The target is peptide methionine sulfoxide reductase MsrB.

Target sequence: MKYTKEDLKKKLTHEQYYVTQTCGTEAPFQNEYWDNKESGIYVDILTGKPLFASIDKFDSGTGWPSFIKPIEKEIIEEKNDLSFGIKRIEVKSKSSGSHLGHLFKDGPKPTGLRYCINSAALQFIHKKDFTNKGYAKYLKLFKEASNE

Starting nanobody, numbered sequentially along the chain: QVQLVESGGGLVQAGGSLRLSCAASGRTFSLKAYGWFRQAPGKEREIVGAIIGILGITYYADSVRGRVTISRDYAQNTVYLQMNSLKPEDTAVYYCAAEEFFELYSDNPEKYMKYWGQGTQVTVSS

Co-folded model of the target and the binder:
Amino acid sequence: MKYTKEDLKKKLTHEQYYVTQTCGTEAPFQNEYWDNKESGIYVDILTGKPLFASIDKFDSGTGWPSFIKPIEKEIIEEKNDLSFGIKRIEVKSKSSGSHLGHLFKDGPKPTGLRYCINSAALQFIHKKDFTNKGYAKYLKLFKEASNE
Amino acid sequence: QVQLVESGGGLVQAGGSLRLSCAASGRTFSLKAYGWFRQAPGKEREIVGAIIGILGITYYADSVRGRVTISRDYAQNTVYLQMNSLKPEDTAVYYCAAEEFFELYSDNPEKYMKYWGQGTQVTVSS
Repeated sequence: MKYTKEDLKKKLTHEQYYVTQTCGTEAPFQNEYWDNKESGIYVDILTGKPLFASIDKFDSGTGWPSFIKPIEKEIIEEKNDLSFGIKRIEVKSKSSGSHLGHLFKDGPKPTGLRYCINSAALQFIHKKDFTNKGYAKYLKLFKEASNE
Repeated sequence: QVQLVESGGGLVQAGGSLRLSCAASGRTFSLKAYGWFRQAPGKEREIVGAIIGILGITYYADSVRGRVTISRDYAQNTVYLQMNSLKPEDTAVYYCAAEEFFELYSDNPEKYMKYWGQGTQVTVSS
């Protein structure tokens, strides 16, 4: 089942709608999460499904939040985007069908990948809020050699 | 380890209103989607509507759009289905269902619901 346009326009900001529903791109360096360094996860703004984690985020210098990989590959759809003069890989959320951004192969090790994502498609959940917001099972992403 | 219990069903005259409740207990904080479904005698179970995600975006089936409202009370862990302008065709057993995350691309949203209540009967008399 799909959301209606009316339902989405009531809940989403103009920028959130523009990015997720019409494949828009935010301005570089003028979006919520390009410089966010806090520990947590980035979830789908529509469904709340976790998409990216801060441990996979890096400063790409491009002005958009950038990640070396998603939390799980199965939550992302990758499609060829044959924009005029440039071949790119579009990244979409499987849970919502939302446009997220693009995938590039110029990223850092270990993956060599750069998921360049629009902040307006995401909601950041601080690690401190995981339990209270129903994301407690994702705390394990931030444990390294934890006992108990 | 989630339990869903529907209440508020009963007999109502056509044109009337009824509010159903779905009380959730157990590990409910991870649930990001709640749906209401109904099954009329001799018919397949169908979605009535859903409330989804962190923004609480609602969806309603065309057969009930404009006549129903889904809302959620986070403090009481309860989801409501407000039904107005009821018709005899709305007579059915109504079920609450829930899931951690709702998949929007499927034509069969019932398939993705992990937890189900026992149902509550709504009967609309002419």

All the structures and binding effects here are computed predictions, not measurements.

Would G to D at position 56, F to L at 101, F to M at 102 and Y to T at 105 disrupt binding? The binder's F101 packs against target G48, K49, P50 and Y135. Its G56 grazes target K11, F102 brushes M1, T47 and S95, and Y105 has no steady partner.

Yes, predicted binding is badly disrupted, and the model cannot place the binder reliably. Losing the ring at 101 is a plausible cause, though the substitutions are not tested separately. The starting nanobody remains the working design.

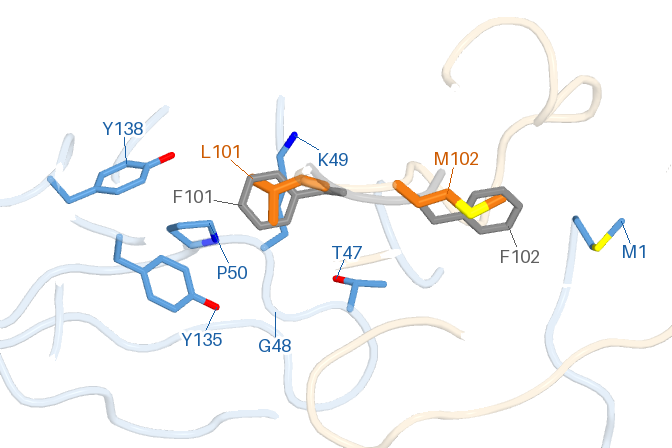
F to L at 101 and F to M at 102 near target M1, G48, P50 and Y135, with old side chains gray, new ones orange and target residues blue. Dashes in these pictures mark polar contacts in a single prediction; the text counts only contacts that most of the models share.

Suppose F to Y at position 101 and E to D at 103 were introduced. What would happen to binding? F101 lies on the target's G48 to P50 loop and Y135, while E103 rests on target S95.

It would probably weaken, so neither is kept. No dependable complex emerges, leaving no contacts to explain why such conservative substitutions fare poorly.

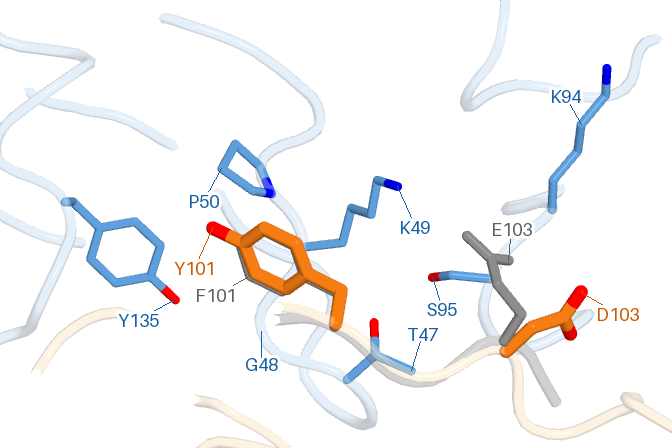
F to Y at 101 and E to D at 103, beside target P50, S95 and Y135.

Is G to S at position 53 something I'd regret ordering? This CDR2 glycine only skims target L46, T47 and G48.

Probably; predicted binding gets worse, and the binder's placement becomes uncertain. Serine may disturb the loop's shape or leave a hydroxyl poorly paired, but that is a guess. The glycine stays.

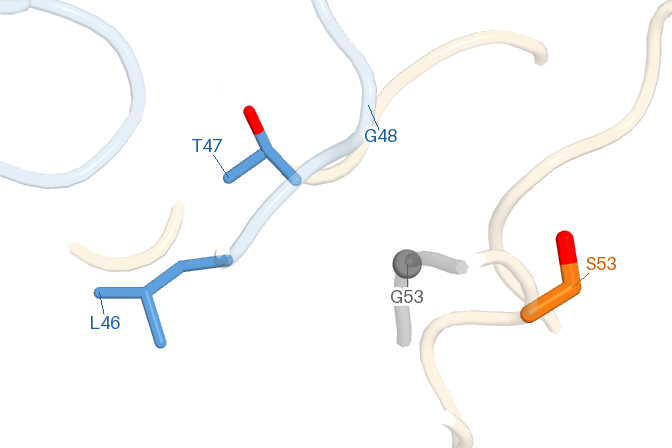
G to S at 53, beside target L46, T47 and G48.

Would L to E at position 104 disrupt binding? L104, in CDR3, packs against target Y3, T47, S95 and S96, and its backbone hydrogen-bonds to that of S95.

No, predicted binding looks undisturbed. E104 only brushes target K94 and S95, but the binder's Y105 gains a backbone hydrogen bond with K94. The loop seems to find another hold, which may offset the lost packing. With no clear gain, the working design keeps leucine.

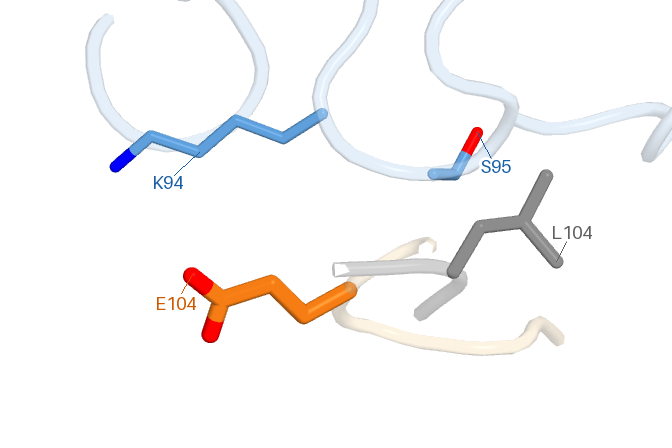
L to E at 104 near target K94 and S95, with the old binder laid onto the new pose.

Suppose K to L at position 32, I to L at 54, E to S at 99 and F to Y at 101 went in together. What would happen? K32 hydrogen-bonds to the backbone of target K133 and leans on Y135. I54 touches target Q123, E99 has no regular contact, and F101 covers G48 to P50 and Y135.

Binding would probably weaken sharply, and the model settles on no trustworthy arrangement. Leucine cannot supply lysine's side-chain hydrogen bond, which may contribute, but this round does not isolate it. All are dropped.

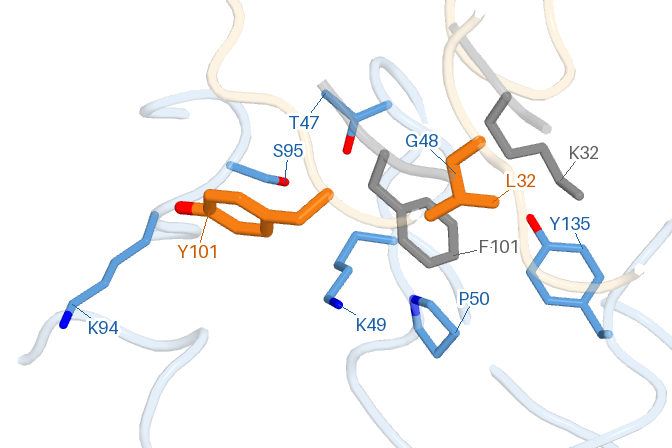
F to Y at 101 and K to L at 32, with target G48, K49, P50 and Y135.

Would I regret ordering I to Y at position 57 with T to Q at 58? I57 nestles among target Y3, L8, K11 and L46, while T58 grazes D7.

Probably; predicted binding gets much worse, with no reliable docking. That largely hydrophobic niche may fit isoleucine more closely than a broad ring, although the glutamine could also be responsible. The pair is discarded.

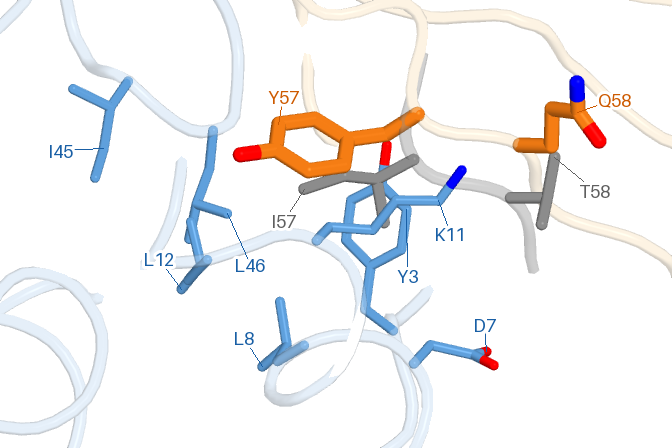
I to Y at 57 and T to Q at 58, near target Y3, D7, L8, K11 and L46.

Would Y to Q at position 59 and Y to F at 105 disrupt binding? Y59 lies against M1 and K2 at the start of the target chain, and Y105 makes no lasting contact.

Yes, binding is predicted to weaken. Q59 packs on target M1 and Y3, and F105 just reaches M1. A polar amide may cover this patch less well than a hydrophobic side chain, but either substitution could carry the cost. Both tyrosines stay.

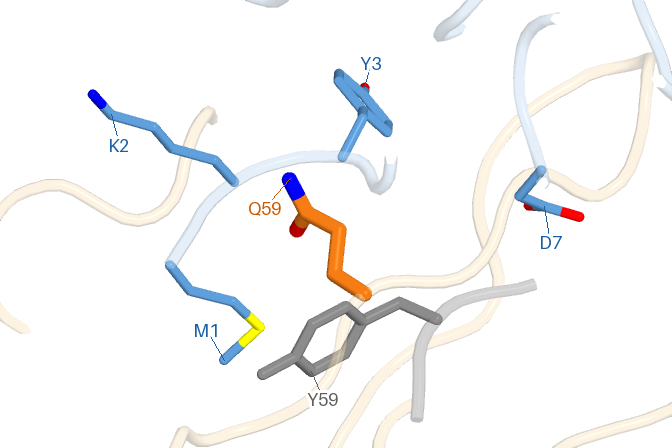
Y to Q at 59, beside target M1, K2 and Y3.

Suppose the binder took I to D at position 52, T to F at 58, Y to L at 105 and S to N at 106. How would it fare? I52 packs on target Y3, T58 skims D7, Y105 has no steady partner, and S106 forms a backbone hydrogen bond with M1.

Binding would probably weaken, so the set is left behind. D52 hydrogen-bonds to target Y3, L105 packs on S96 and G97, and N106 keeps the backbone bond. F58 finds no partner, and the binder's I57 loses target L8. The new contacts may not repay lost hydrophobic packing and the cost of drawing a charge out of water.

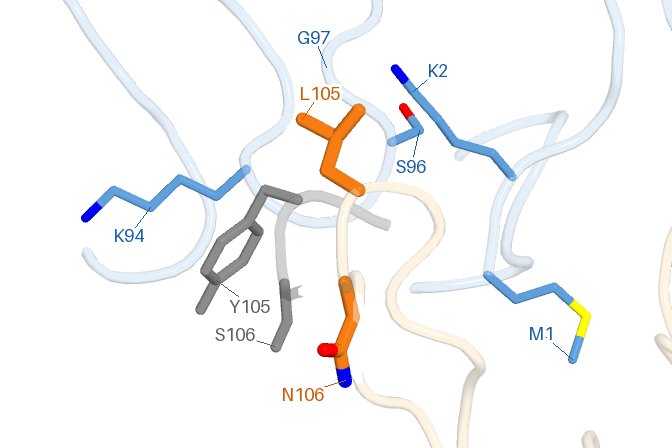
Y to L at 105 and S to N at 106, near target M1, S96 and G97.

Are G to L at position 53 and E to D at 100 substitutions I'd regret ordering? G53 lightly touches target L46 to G48, and E100 forms a salt bridge with target K137.

Not really; predicted binding is about unchanged, and the working design stands. Neither new residue holds a steady contact, while the binder's I54 gains packing on target T47. The salt bridge appears dispensable or compensated here. Since leucine is tolerated in this pair, bulk alone is unlikely to explain the earlier serine result.

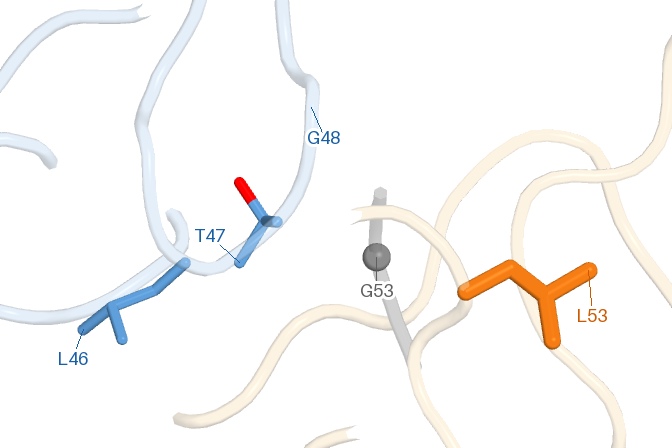
G to L at 53, beside target L46, T47 and G48.

Would K to M at position 32, L to S at 55, I to L at 57 and E to D at 103 disrupt binding? K32 engages target K133 and Y135, and L55 brushes K11, L12 and I45. I57 sits among Y3, L8, K11 and L46, and E103 touches S95.

Yes, predicted binding drops steeply, and no convincing complex forms. Positions 32 and 57 have each now changed in two large losses, which suggests they matter without proving it. Nothing is carried forward.

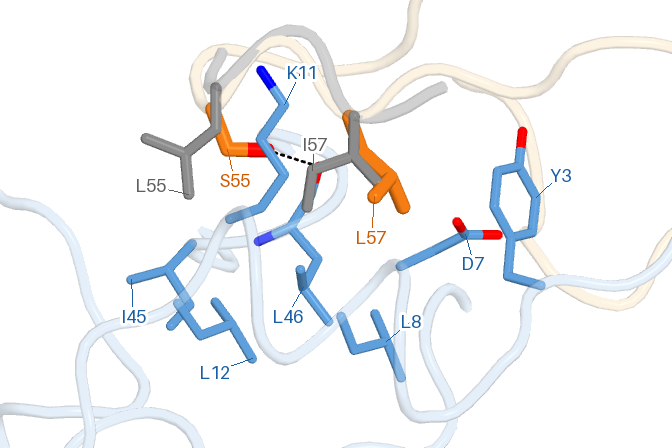
I to L at 57 and L to S at 55, near target Y3, L8, K11, I45 and L46.

Suppose F to D at position 101 were introduced alone. What would happen? The phenylalanine ring rests on target G48, K49, P50 and Y135.

Binding would probably weaken greatly, and the model loses any firm placement. Here a single substitution is responsible. Proline and tyrosine offer good surfaces for an aromatic ring, and a short, charged aspartate presumably cannot cover them, even with K49 nearby. F101 stays.

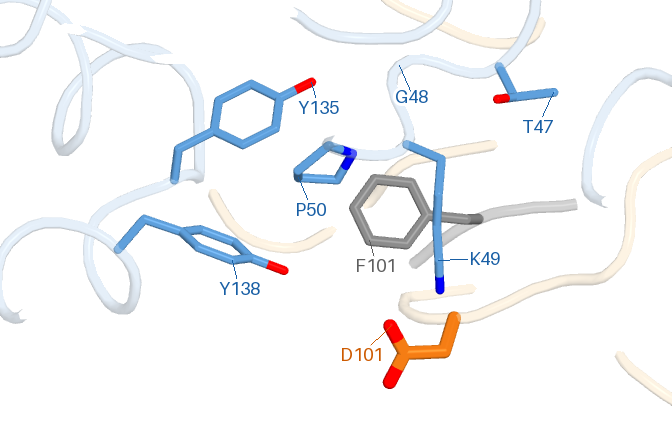
F to D at 101, beside target G48, K49, P50 and Y135.

Is Y to I at position 59 something I'd regret ordering? The tyrosine packs against target M1 and K2.

No, it greatly improves predicted binding, and this becomes the working design. I59 keeps both partners and adds target Y3, while the binder's S30, over in CDR1, gains packing on G134. The compact hydrophobic side chain may let the whole binder seat better in this background.

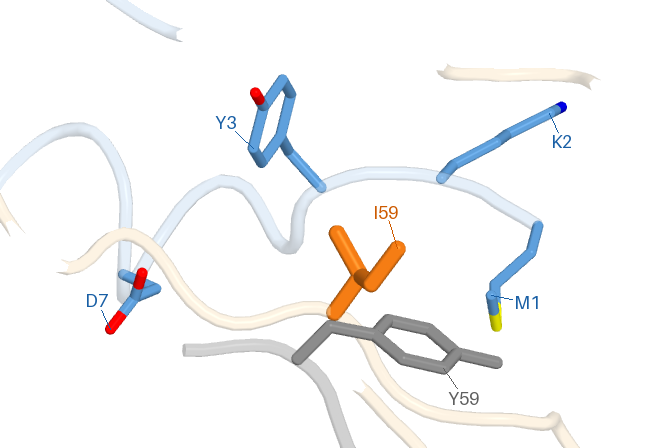
Y to I at 59, beside target M1, K2 and Y3.

Would F to S at position 29, F to Y at 101, F to L at 102 and E to D at 103 disrupt binding? In the working design, F29 skims target T131 to G134, F101 covers G48 to P50 and Y135, F102 packs on M1, and E103 touches S95.

No, they enhance predicted binding, and all are carried forward. S29, Y101 and D103 keep their predecessors' contacts, and L102 grazes target T47. The binder's framework residue R65 gains a hydrogen bond to the backbone of target K2. No single substitution can take the credit. Y101 with D103 fared worse in the second round, so their effect apparently depends on the surrounding sequence.

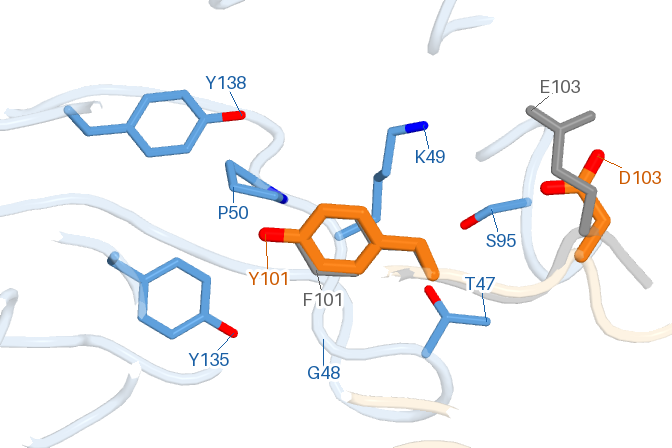
F to Y at 101 and E to D at 103, with target G48, P50, S95 and Y135.

Suppose I to Y at position 59 and Y to E at 112 were introduced. What would happen? I59 now packs on target M1 and Y3, while Y112 has no steady target contact.

Binding would likely improve, and the pair joins the working design. Y59 spans target M1, K2 and Y3, and E112 stays unengaged. The binder's I57 gains packing on Y3, L104 a backbone hydrogen bond to Y3, and S106 one with M1. Meanwhile binder I47 loses M1, I57 loses L8, and R65 loses its bond to K2. The target's first residues seem to be gripped differently, so the best side chain at 59 may depend on context, though E112 could also act indirectly.

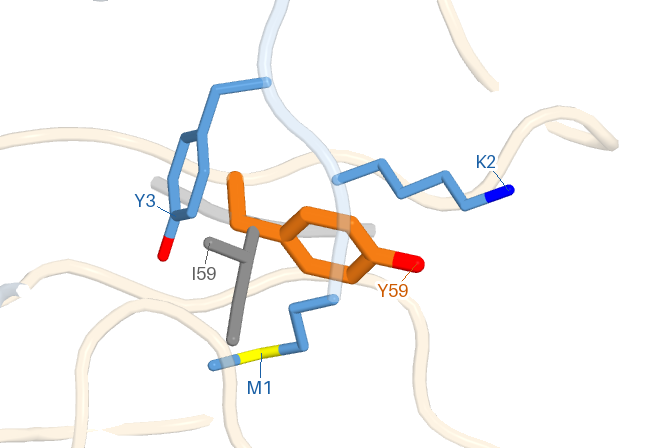
I to Y at 59, beside target M1, K2 and Y3.

Would I regret ordering Y to L at position 59, Y to I at 101, D to T at 103 and L to F at 104? Y59 covers target M1 to Y3, Y101 covers G48 to P50 and Y135, and D103 touches S95. L104 packs on Y3, L46 and S96, with backbone hydrogen bonds to Y3 and S95.

Probably; predicted binding gets much worse, and the set is rejected. L59 keeps the same partners, but I101 shifts to target T47, G48 and K49, giving up P50 and Y135. T103 only brushes S95, and F104 packs on Y3 and T47, keeping just the S95 bond. Binder L102 and S106 lose their hold on M1, although I47 regains M1 and I57 regains L8. The lost ring at 101 and lost backbone bonds are plausible contributors.

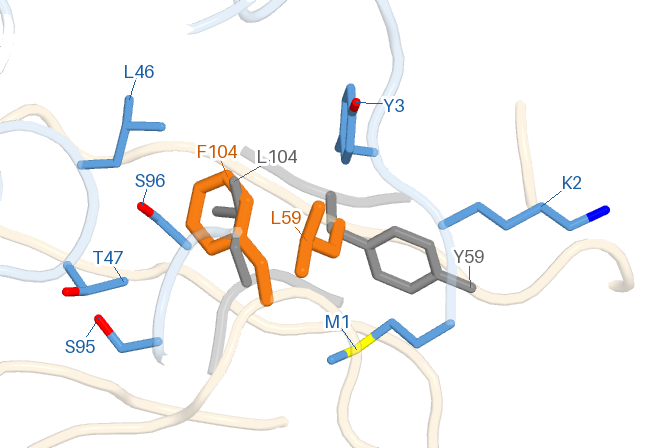
L to F at 104 and Y to L at 59, near target M1, Y3, T47 and S95.

Would Y to F at position 59 disrupt binding? The tyrosine lies across target M1, K2 and Y3.

No, predicted binding looks undisturbed. F59 packs on the same residues, and the binder's I47 picks up M1. The hydroxyl therefore seems to add little beyond the ring's packing. The working design keeps tyrosine.

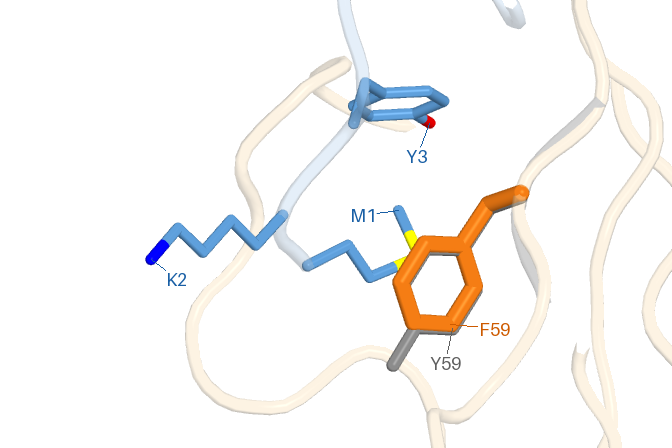
Y to F at 59, beside target M1, K2 and Y3.

Which design comes out best overall? It is the one from round fourteen, with a confidently modelled interface and far better predicted binding than the start. It carries F to S at position 29, F to Y at 101, F to L at 102, E to D at 103 and Y to E at 112.

Its sequence is: QVQLVESGGGLVQAGGSLRLSCAASGRTSSLKAYGWFRQAPGKEREIVGAIIGILGITYYADSVRGRVTISRDYAQNTVYLQMNSLKPEDTAVYYCAAEEYLDLYSDNPEKEMKYWGQGTQVTVSS

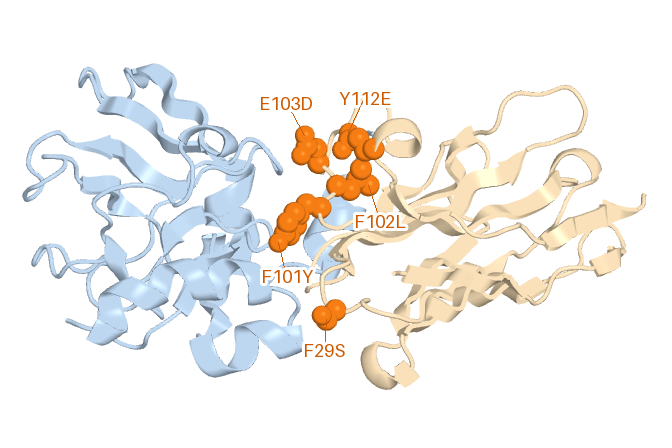
The whole final complex, with the target pale blue, the binder pale orange and side chains that differ from the start as orange spheres.

So what does this target want from a binder? The predictions favor an aromatic ring at binder position 101, F or Y depending on context, over target G48 to P50 and Y135. They also favor a hydrophobic side chain at 59 against target M1 to Y3: isoleucine does well in one background, and tyrosine and phenylalanine about equally in another. Backbone hydrogen bonds from binder 104 and 106 to target Y3, S95 and M1 complete that grip, although the leucine at 104 looks replaceable in the starting design.

On evidence from grouped substitutions only, the predictions favor keeping binder I57 against target Y3, K11 and L46, and K32 against K133 and Y135. The salt bridge from binder E100 to target K137 seems less important. The clearest things to avoid are aspartate at 101 and serine at 53, with aliphatic residues at 101 also suspect.